The target was a DUF3915 family protein from Ectobacillus, possibly a single domain of it, with this sequence: MFWSYREEMRNNTESALLQNVASGTYIAQLLIRNTHAVYKNIVFEGYANHIALFSGGNIPASGILRVHPDDIIAIVI

The binder was a minibinder of 79 residues, which began as: SESSDSPATMYVPLPSEEEVKEFLKIVAEDLGLPEELISSDLDLKAPDVRIIYIQPQPPILKIEADSQKLAEEIIELLQ

Here is the predicted structure of the unmutated complex.
């Protein structure tokens, strides 16, 4: 289950989750697997090399949060 | 303000349709709803929350909660 699902998502370039969310969209909350981190009041910047990029909110001031789409538990808008 | 509880929309990816079914059962139990409310299309619709299986591959649920409090309750079920 895990290995097949992850391979399929990686090979299909981008998470279909974020195909429903445009670049520049304000994200009230982002929940990420394995860190239990909750990021709030962030902006979805788009993809680079199949990695989702976010900025703003409680991300360090000059930083970009880089998240593999497979690690996204939920996006709240 | 304090109860200016605005609606929330959530997108929740899951690894498989089987995990979609399991999550919907968990939400129904938490909200005191009968499992029969889960449709054959794997939607769960109640007066203050609508969970819609918008995409089967990869599986994605769209959750429309009428309040932030309800959205937070559902988020806790994901953790």
């Amino acid at each position: 289950m895990f290995w097949s699902y992850r391979e399929e998502m990686r090979n299909n370039t981008e998470s279909a989750l974020l195909q429903n969310v445009a670049s520049g969209t304000y994200i009230a909350q982002l929940l990420i697997r394995n860190t239990h981190a909750v990021y709030k009041n962030i902006v979805f910047e788009g993809y680079a090399n199949h990695i989702a990029l976010f900025s703003g909110g409680n991300i360090p001031a000059s930083g970009i949060l880089r998240v593999h789409p497979d690690d996204i538990i939920a996006i709240v808008i | 303000s304090e109860s200016s509880d605005s609606p929330a929309t959530m997108y929740v990816p899951l690894p498989s349709e089987e995990e979609v079914k399991e999550f919907l059962k968990i939400v129904a139990e938490d909200l005191g709803l009968p499992e029969e409310l889960i449709s054959s299309d794997l939607d769960l619709k109640a007066p203050d929350v609508r969970i819609i299986y918008i995409q089967p591959q990869p599986p994605i649920l769209k959750i429309e909660a009428d309040s932030q409090k309800l959205a937070e309750e559902i988020i806790e079920l994901l953790q």

The site on the target was largely hydrophobic. Two of its strands contributed Ala28, Gln29 and Leu31 from one and Ile73 to Ile77 from the other, while nearby loops added Ala16, Leu17, Gln19 and the stretch from Thr35 to Val38. In the starting model, the binder's first strand lay against the second of these target strands: the backbones of binder Thr9 and Tyr11 hydrogen-bonded with those of target Ile77 and Ile75, and the binder's Met10 side chain covered target Val76. The binder's second helix supplied Glu72, hydrogen-bonded to target Gln29, along with Ile75 and Leu78, which rested on hydrophobic target residues. Pro58, in a loop, and Ile60, in the fourth strand, met the target around Ala16 and Leu17. All structures and binding outcomes described here were computed, not measured, so every effect on binding is a prediction.

The first mutant carried Leu78Met, near the end of the binder's second helix. Leu78 had rested against target Ile73, one hydrophobic side chain on another. The Leu78Met variant probably binds less strongly than the baseline, which therefore stayed as it was. The model did not place the mutant reliably, so no new contacts could be read. Methionine is also hydrophobic but more flexible than leucine, and that may have made it a poorer partner here.

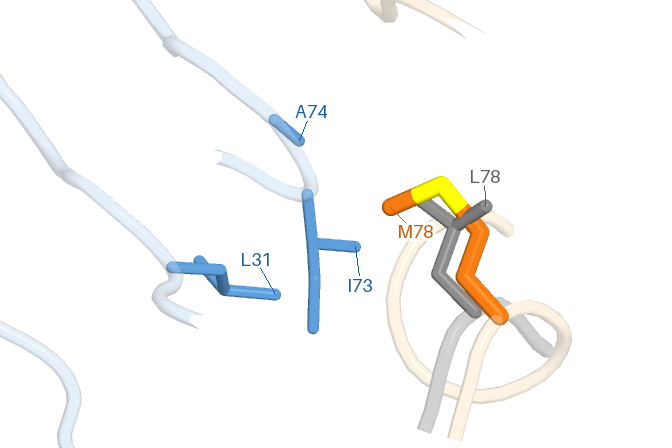
Binder Leu78Met, with the old side chain in gray, the new one in orange and target residues Leu31, Ile73 and Ala74 in blue, the mutant being laid onto the earlier pose. Each close-up shows one of several predicted models, with close polar atoms joined by dashes; the text goes by what most predictions agree on, which may be fewer bonds.

The second mutant carried Tyr11Arg, in the middle of the binder's first strand. Tyr11 had covered target Leu17, Asn20 and Ile77 with its side chain, while its backbone hydrogen-bonded with that of target Ile75. The Tyr11Arg variant showed much reduced predicted binding to the target, and the baseline was kept. No dependable arrangement of the complex emerged. The likely reason is that a charged, non-aromatic side chain was poorly suited to a place where tyrosine had met mostly hydrophobic residues.

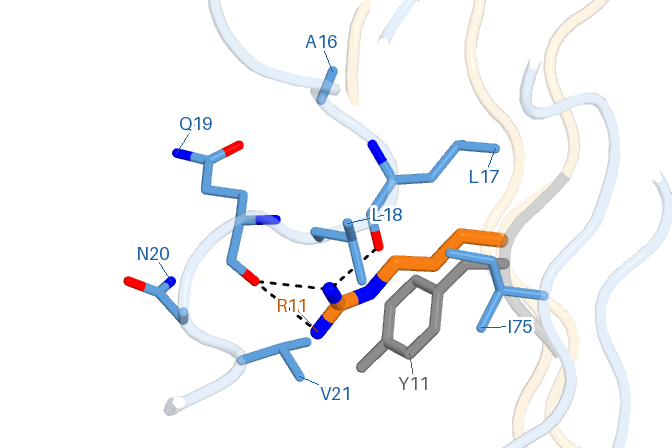
Binder Tyr11Arg beside target residues including Leu17, Asn20 and Ile75.

Two substitutions came together in the next mutant: Leu14Phe, in the first strand, and Leu78Tyr, in the second helix. Leu14 had only a marginal contact with target Tyr5, whereas Leu78 again sat on target Ile73. Set against the baseline, the Leu14Phe and Leu78Tyr mutant was predicted to be a far worse binder, and it was not carried forward. Its placement was too uncertain to interpret. Both changes introduced larger aromatic side chains, which may have been hard to fit, but the pair cannot show which one did the harm.

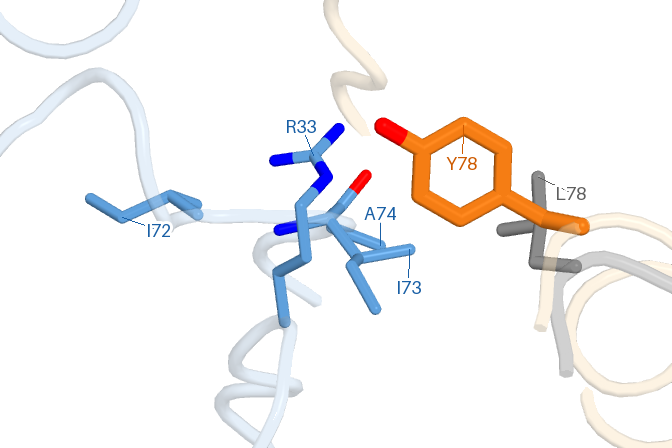
Binder Leu78Tyr near target residues Arg33, Ile72, Ile73 and Ala74, with the mutant laid onto the earlier pose.

Another paired mutant combined Ile60Val, in the fourth strand, with Glu72Ser, in the second helix. Ile60 had lain against target Ala16 and Leu17, and Glu72 had hydrogen-bonded to target Gln29. Following Ile60Val and Glu72Ser, this binder is predicted to bind the target more strongly, and both substitutions entered the baseline. Val60 no longer held a lasting contact, but Ser72 kept the hydrogen bond to Gln29. The binder also shifted: Tyr11 now met target Ile75, Glu19 reached target Trp3, and the Gln79 side chain hydrogen-bonded to the backbone of target His36, while Pro15 left Tyr5. These new contacts may account for the gain, though the separate shares of the two substitutions remain unknown.

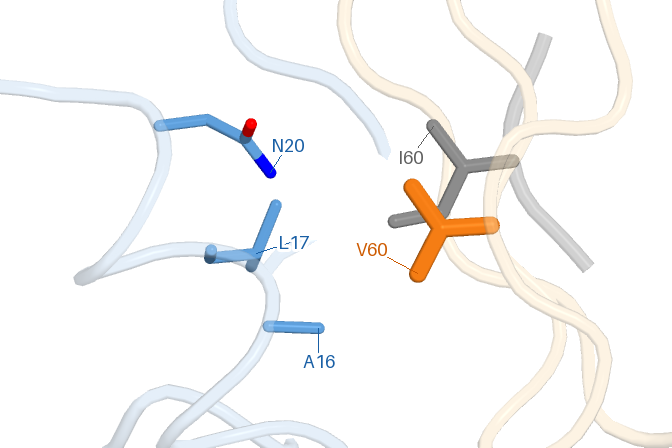
Binder Ile60Val beside target residues Ala16, Leu17 and Asn20.

Pro15Val and Glu19Trp were then tried together. Pro15 lay in the loop after the first strand and Glu19 in the first helix, and in the new baseline both touched target Trp3. The Pro15Val and Glu19Trp variant probably binds about as strongly as the baseline, so neither substitution was adopted. Both new side chains lost their hold on Trp3, and the binder shifted again. Leu78 gained contact with target Leu31, while Tyr11 lost its contact with Ile75. The gain and the loss may have roughly offset each other.

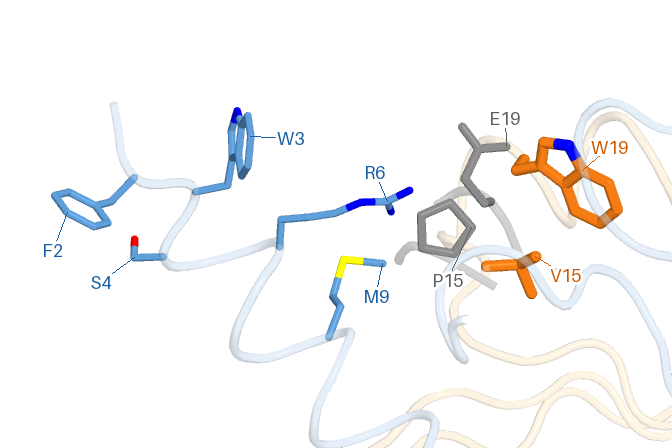
Binder Pro15Val and Glu19Trp around target residues Trp3, Arg6 and Met9.

The next mutant joined Met10Phe, in the first strand, to Pro58Asn, in a loop. Met10 had covered target Ala74 and Val76, and Pro58 had rested on target Thr13. The Met10Phe and Pro58Asn variant showed much reduced predicted binding to the target, and the baseline was unchanged. The model offered no pose that could be trusted. One substitution added a rigid aromatic ring and the other replaced a hydrophobic side chain with a polar one. Either might have been unfavorable, and nothing here separates them.

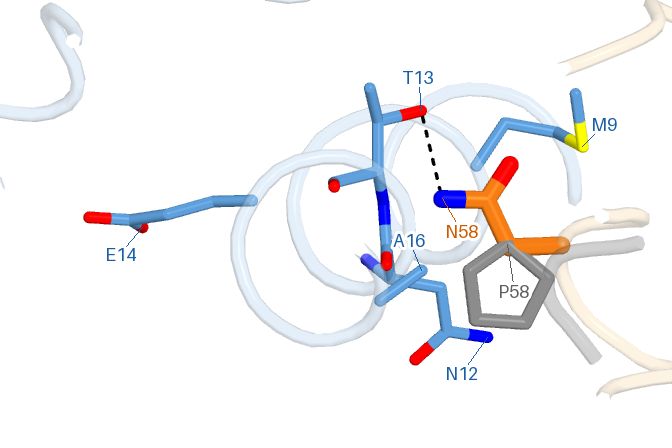
Binder Pro58Asn near target residues Met9, Thr13 and Ala16.

Val12Thr and Pro58Arg formed another pair. Val12, in the first strand, had only grazed target Ile73 and Ala74, while Pro58 again sat against target Thr13. Measured against the baseline, the Val12Thr and Pro58Arg mutant was predicted to be the worse binder, and it was set aside. This happened despite apparent gains: the Thr12 side chain hydrogen-bonded to the backbone of target Ile73 and rested on Ala74, and Arg58 formed a salt bridge with target Asp70. Elsewhere, Glu19 lost Trp3 and Gln79 lost its hydrogen bond to the backbone of His36. Those losses may have outweighed the new polar contacts.

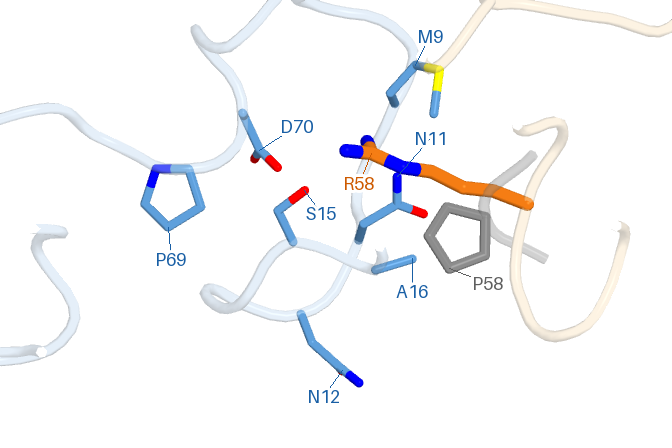
Binder Pro58Arg near target residues Met9, Ala16 and Asp70.

Ser3Tyr placed a large aromatic residue in the binder's flexible-looking N-terminal loop. Ser3 had no lasting contact with the target. Following Ser3Tyr, this binder is predicted to bind the target much more weakly, and the serine was retained. The mutant's pose was not well determined, and because Ser3 had made no contact to lose, the interface offers no direct explanation for so large an effect.

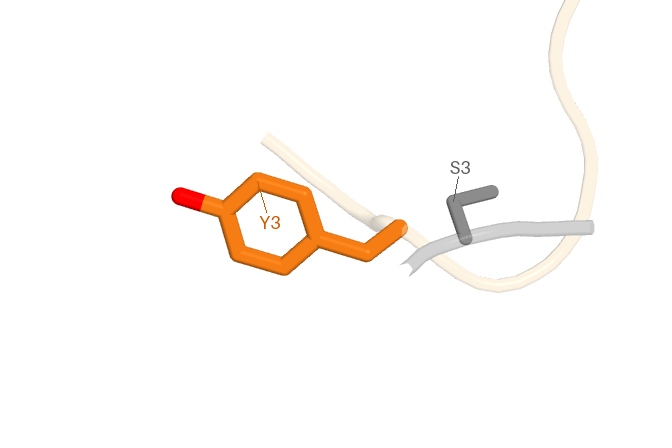
Binder Ser3Tyr, with no target residue close enough to be drawn.

Two asparagines were introduced next, through Phe23Asn in the first helix and Ile75Asn in the second. Phe23 had lain against target Trp3, and Ile75 against target Gln29 and Val76. The Phe23Asn and Ile75Asn variant probably binds much less strongly than the baseline, which was left in place. No reliable set of contacts was obtained. Replacing two hydrophobic side chains with polar ones plausibly cost favorable packing, although the effect cannot be assigned to either position alone.

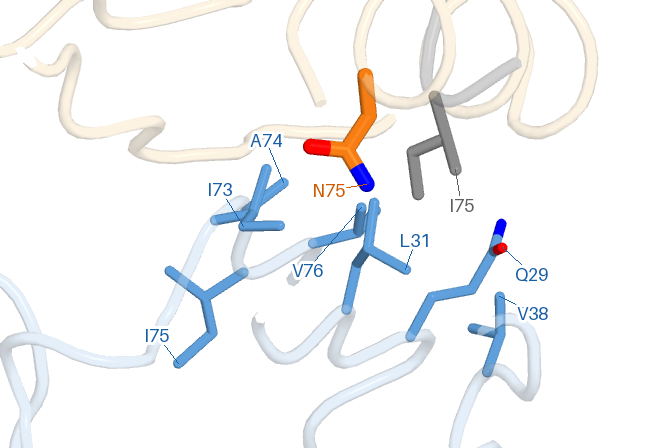
Binder Ile75Asn beside target residues including Gln29, Leu31, Val38 and Val76, with the mutant laid onto the earlier pose.

Phe23 was then changed alone, to isoleucine. In the baseline its aromatic ring touched target Trp3. The Phe23Ile variant showed much improved predicted binding to the target, and Ile23 joined the baseline. The new side chain itself had no lasting target contact. The binder shifted, bringing Leu14 against target Asn12 and Thr13 and Pro58 against Ser15, while Glu19 lost Trp3 and Leu78 lost Ile73. This mixed exchange does not readily explain a large gain. What can be said is that isoleucine stayed hydrophobic while being smaller than phenylalanine and lacking its ring.

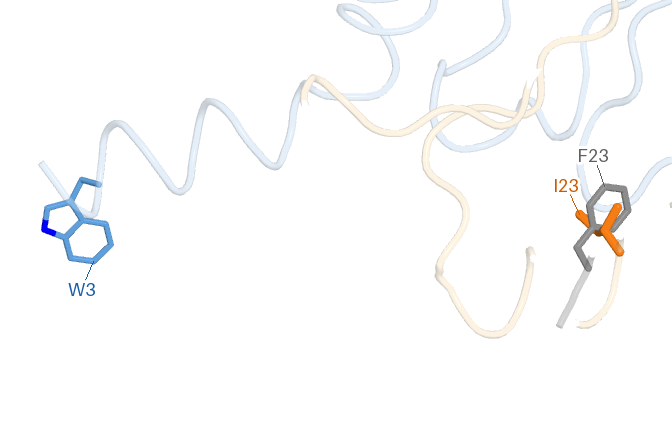
Binder Phe23Ile near target residue Trp3.

Tyr11 was tested again, this time as Tyr11Gln. In the current baseline its side chain touched target Asn20 and Ile77, and its backbone still paired with that of target Ile75. In comparison with the baseline, Tyr11Gln was predicted to be far worse for binding, and tyrosine was kept. The mutant could not be placed with assurance. Glutamine is uncharged, so charge alone cannot explain the poor results at this position. Loss of the aromatic side chain is a more general possibility.

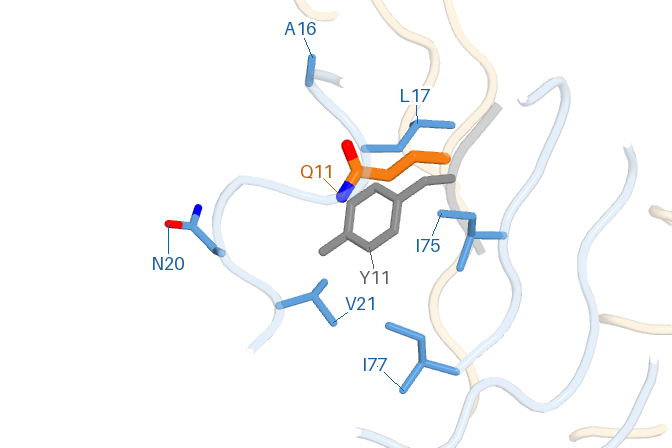
Binder Tyr11Gln beside target residues including Leu17, Asn20, Ile75 and Ile77.

Pro13Ala altered the first strand two residues farther along. Pro13 had rested against target Thr13. Following Pro13Ala, this binder is predicted to bind the target more strongly, and Ala13 was carried forward. Its backbone now hydrogen-bonded with that of target Ile73, and its small side chain met target Leu17. Proline's ring limits backbone hydrogen bonding, so removing it probably allowed this extra link between the strands. The binder shifted as well: Tyr11 and Val60 both reached Leu17, and Ala71 met Val76, while Met10 lost Ala74 and Tyr11 lost Asn20 and Ile77.

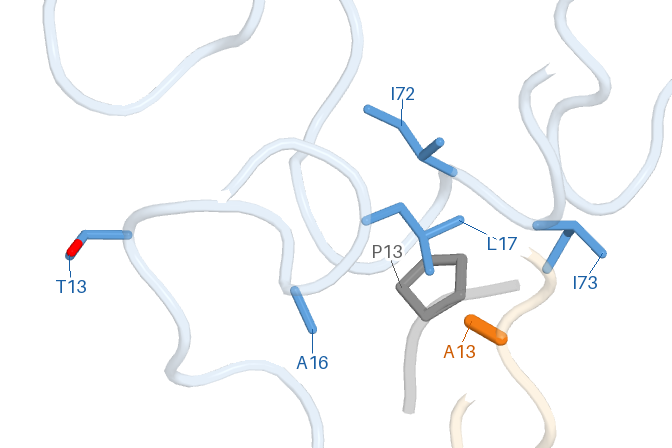
Binder Pro13Ala near target residues Thr13, Leu17 and Ile73.

Gln55Lys exchanged a neutral polar side chain in the third strand for a positively charged one. Gln55 had been only loosely in touch with target Ala16 and Gln19. The Gln55Lys variant probably binds about as strongly as the baseline, which was kept. Lys55 stayed in the same loose contact, and Pro58 lost its contact with Ala16. A residue so lightly engaged at the edge of the interface probably had little influence in either form.

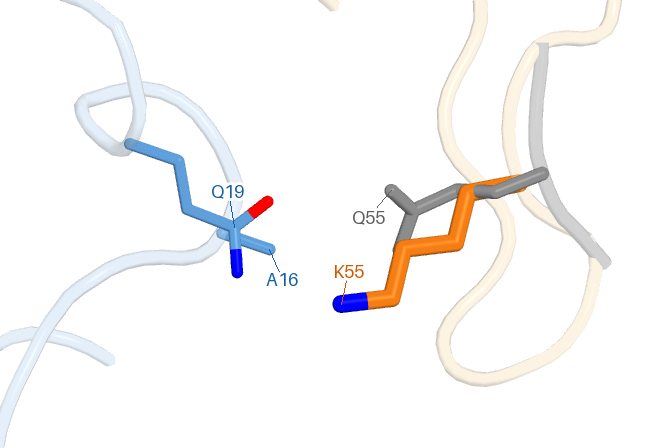
Binder Gln55Lys beside target residues Ala16 and Gln19.

Ser3Tyr was repeated in the improved baseline, where Ser3 still made no lasting target contact. The Ser3Tyr variant showed reduced predicted binding to the target, and the serine remained. This time a pose was obtained, but Tyr3 did not touch the target either. The Leu14 backbone gained a hydrogen bond to target Arg6, and Ile75 met Leu31, but both Ala71 and Ile75 lost Val76. The lost hydrophobic contacts may have contributed, though how a distant tyrosine brought them about is unclear.

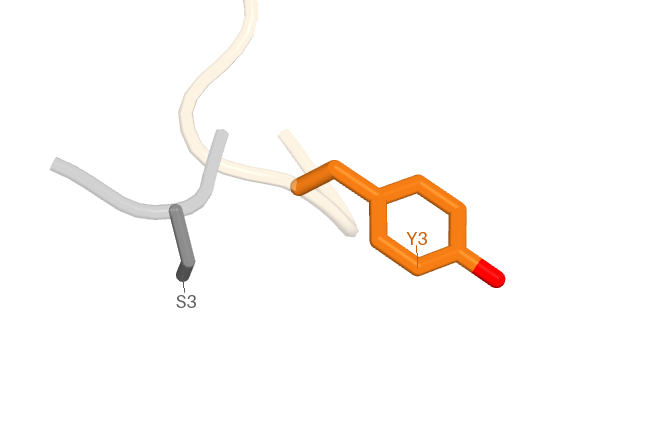
Binder Ser3Tyr with the old binder laid onto the new pose, and no target residue close enough to be drawn.

Ile75Val was a conservative substitution in the second helix. Ile75 had lain against target Val38 and Val76. Judged against the baseline, Ile75Val was predicted to be equivalent, and isoleucine was retained. Val75 remained near Gln29, Leu31, Val38 and Val76, though only lightly, and Ala71 lost its contact with Val76. Both side chains are branched and hydrophobic, which probably explains why the shorter one was tolerated.

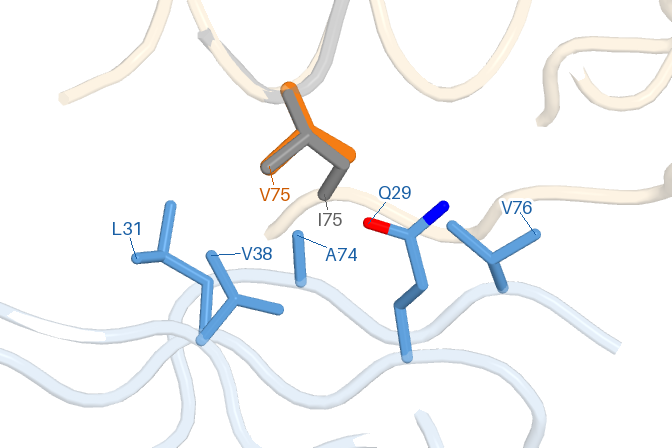
Binder Ile75Val near target residues Gln29, Leu31, Val38 and Val76.

Tyr11Phe removed only the hydroxyl group from tyrosine. Tyr11 had covered target Leu17 and Ile75, with its backbone hydrogen-bonded to that of Ile75. Following Tyr11Phe, this binder is predicted to bind the target much more weakly, and tyrosine was retained. Phe11 preserved the backbone hydrogen bond and the contact with Ile75 but lost Leu17. Around it, Val12 met Trp3, Ala13 met Ile73 and Ile75 met Gln29, while Ile75 lost Val76 and Leu78 lost Leu31. The result suggests that the hydroxyl's polarity mattered, but no hydrogen bond from it was seen, and the contacts do not fully explain the size of the effect.

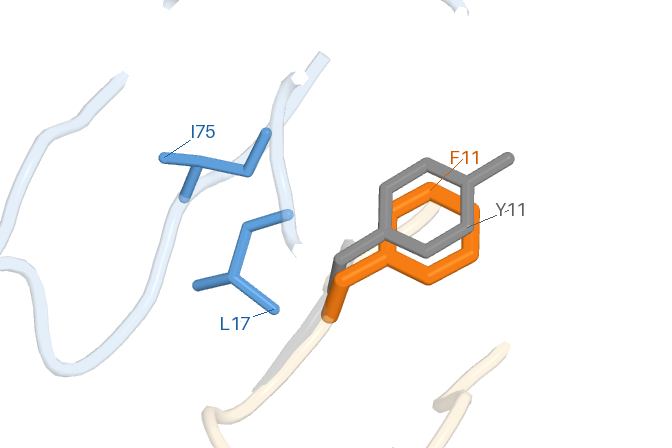
Binder Tyr11Phe beside target residues Leu17 and Ile75.

Lys62Arg replaced one positively charged residue with another in the fourth strand, where Lys62 had no lasting contact with the target. The Lys62Arg variant probably binds about as strongly as the baseline, which did not change. Arg62 made no lasting contact either. With the charge preserved and the side chain away from the interface, little effect would be expected.

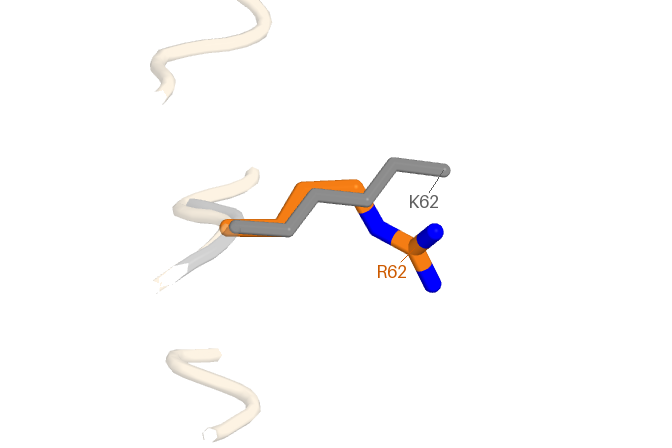
Binder Lys62Arg, with no target residue close enough to be drawn.

Gln79Trp changed the binder's last residue. Gln79 had rested on target Leu31, and its side chain had hydrogen-bonded to the backbone of target His36. The Gln79Trp variant showed much reduced predicted binding to the target, and glutamine was kept. Trp79 spread over Trp3, Leu31, Ile73 and Ala74, but the hydrogen bond was gone. Ile75 moved to Gln29 and Leu31, losing Val76, while Ala71 also lost Val76 and Leu78 lost Leu31. The bulky tryptophan probably displaced its neighbors, so its own broad contact did not repay the cost.

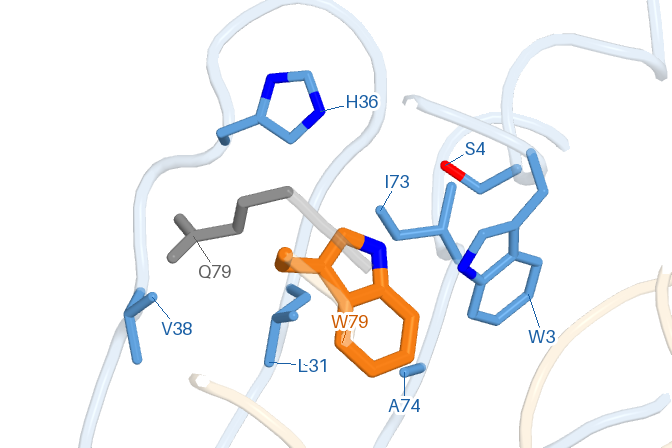
Binder Gln79Trp beside target residues including Trp3, Leu31, His36 and Ile73.

The best design overall was therefore the baseline carrying Ile60Val, Glu72Ser, Phe23Ile and Pro13Ala, predicted to bind far more strongly than the starting binder: SESSDSPATMYVALPSEEEVKEILKIVAEDLGLPEELISSDLDLKAPDVRIIYIQPQPPVLKIEADSQKLASEIIELLQ

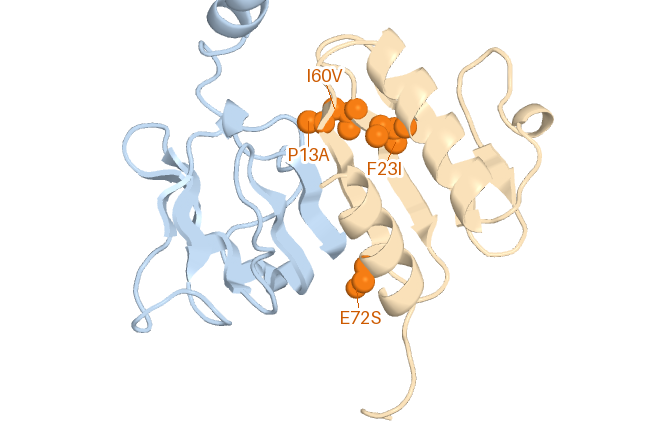
The whole final complex, with the target in pale blue, the binder in pale orange and the side chains that differ from the start shown as orange spheres.

For this target, the predictions favor a binder whose first strand pairs closely with the target strand from Ile73 to Ile77. In the final model, the backbones of Thr9, Tyr11 and Ala13 all take part. Position 11 favors tyrosine: arginine, glutamine and phenylalanine were each predicted to be much weaker. Position 13 favors alanine over proline, consistent with the added backbone hydrogen bond. Met10 covers target Val76, but the case against phenylalanine there is uncertain because it was tested together with Pro58Asn.

On the second helix, position 75 wants a branched hydrophobic side chain, with isoleucine and valine predicted to be equivalent. Asparagine looks unpromising there, though it was tested only alongside Phe23Asn. Leucine is favored at position 78, where methionine alone was predicted to be weaker; tyrosine also fared poorly, but in a pair. Ser72 can keep the hydrogen bond to target Gln29, and Gln79 suits the edge near Leu31 and His36 better than tryptophan. Ile23 is favored over phenylalanine for reasons the contacts leave open.

Val60 and Ser72 are supported as a pair, not individually. Pro58 sits by Ala16 in the final model, and both pairs that replaced it were predicted to be weaker, though its own share is unknown. Ser3 is better left small, while the conservative change at Lys62 and the lysine at position 55 made little predicted difference. Overall, the predictions favor well-fitted hydrophobic side chains, strand pairing and a few well-placed polar contacts. They advise against adding bulk or charge merely to gain another contact, since a new contact can come at the expense of better ones nearby.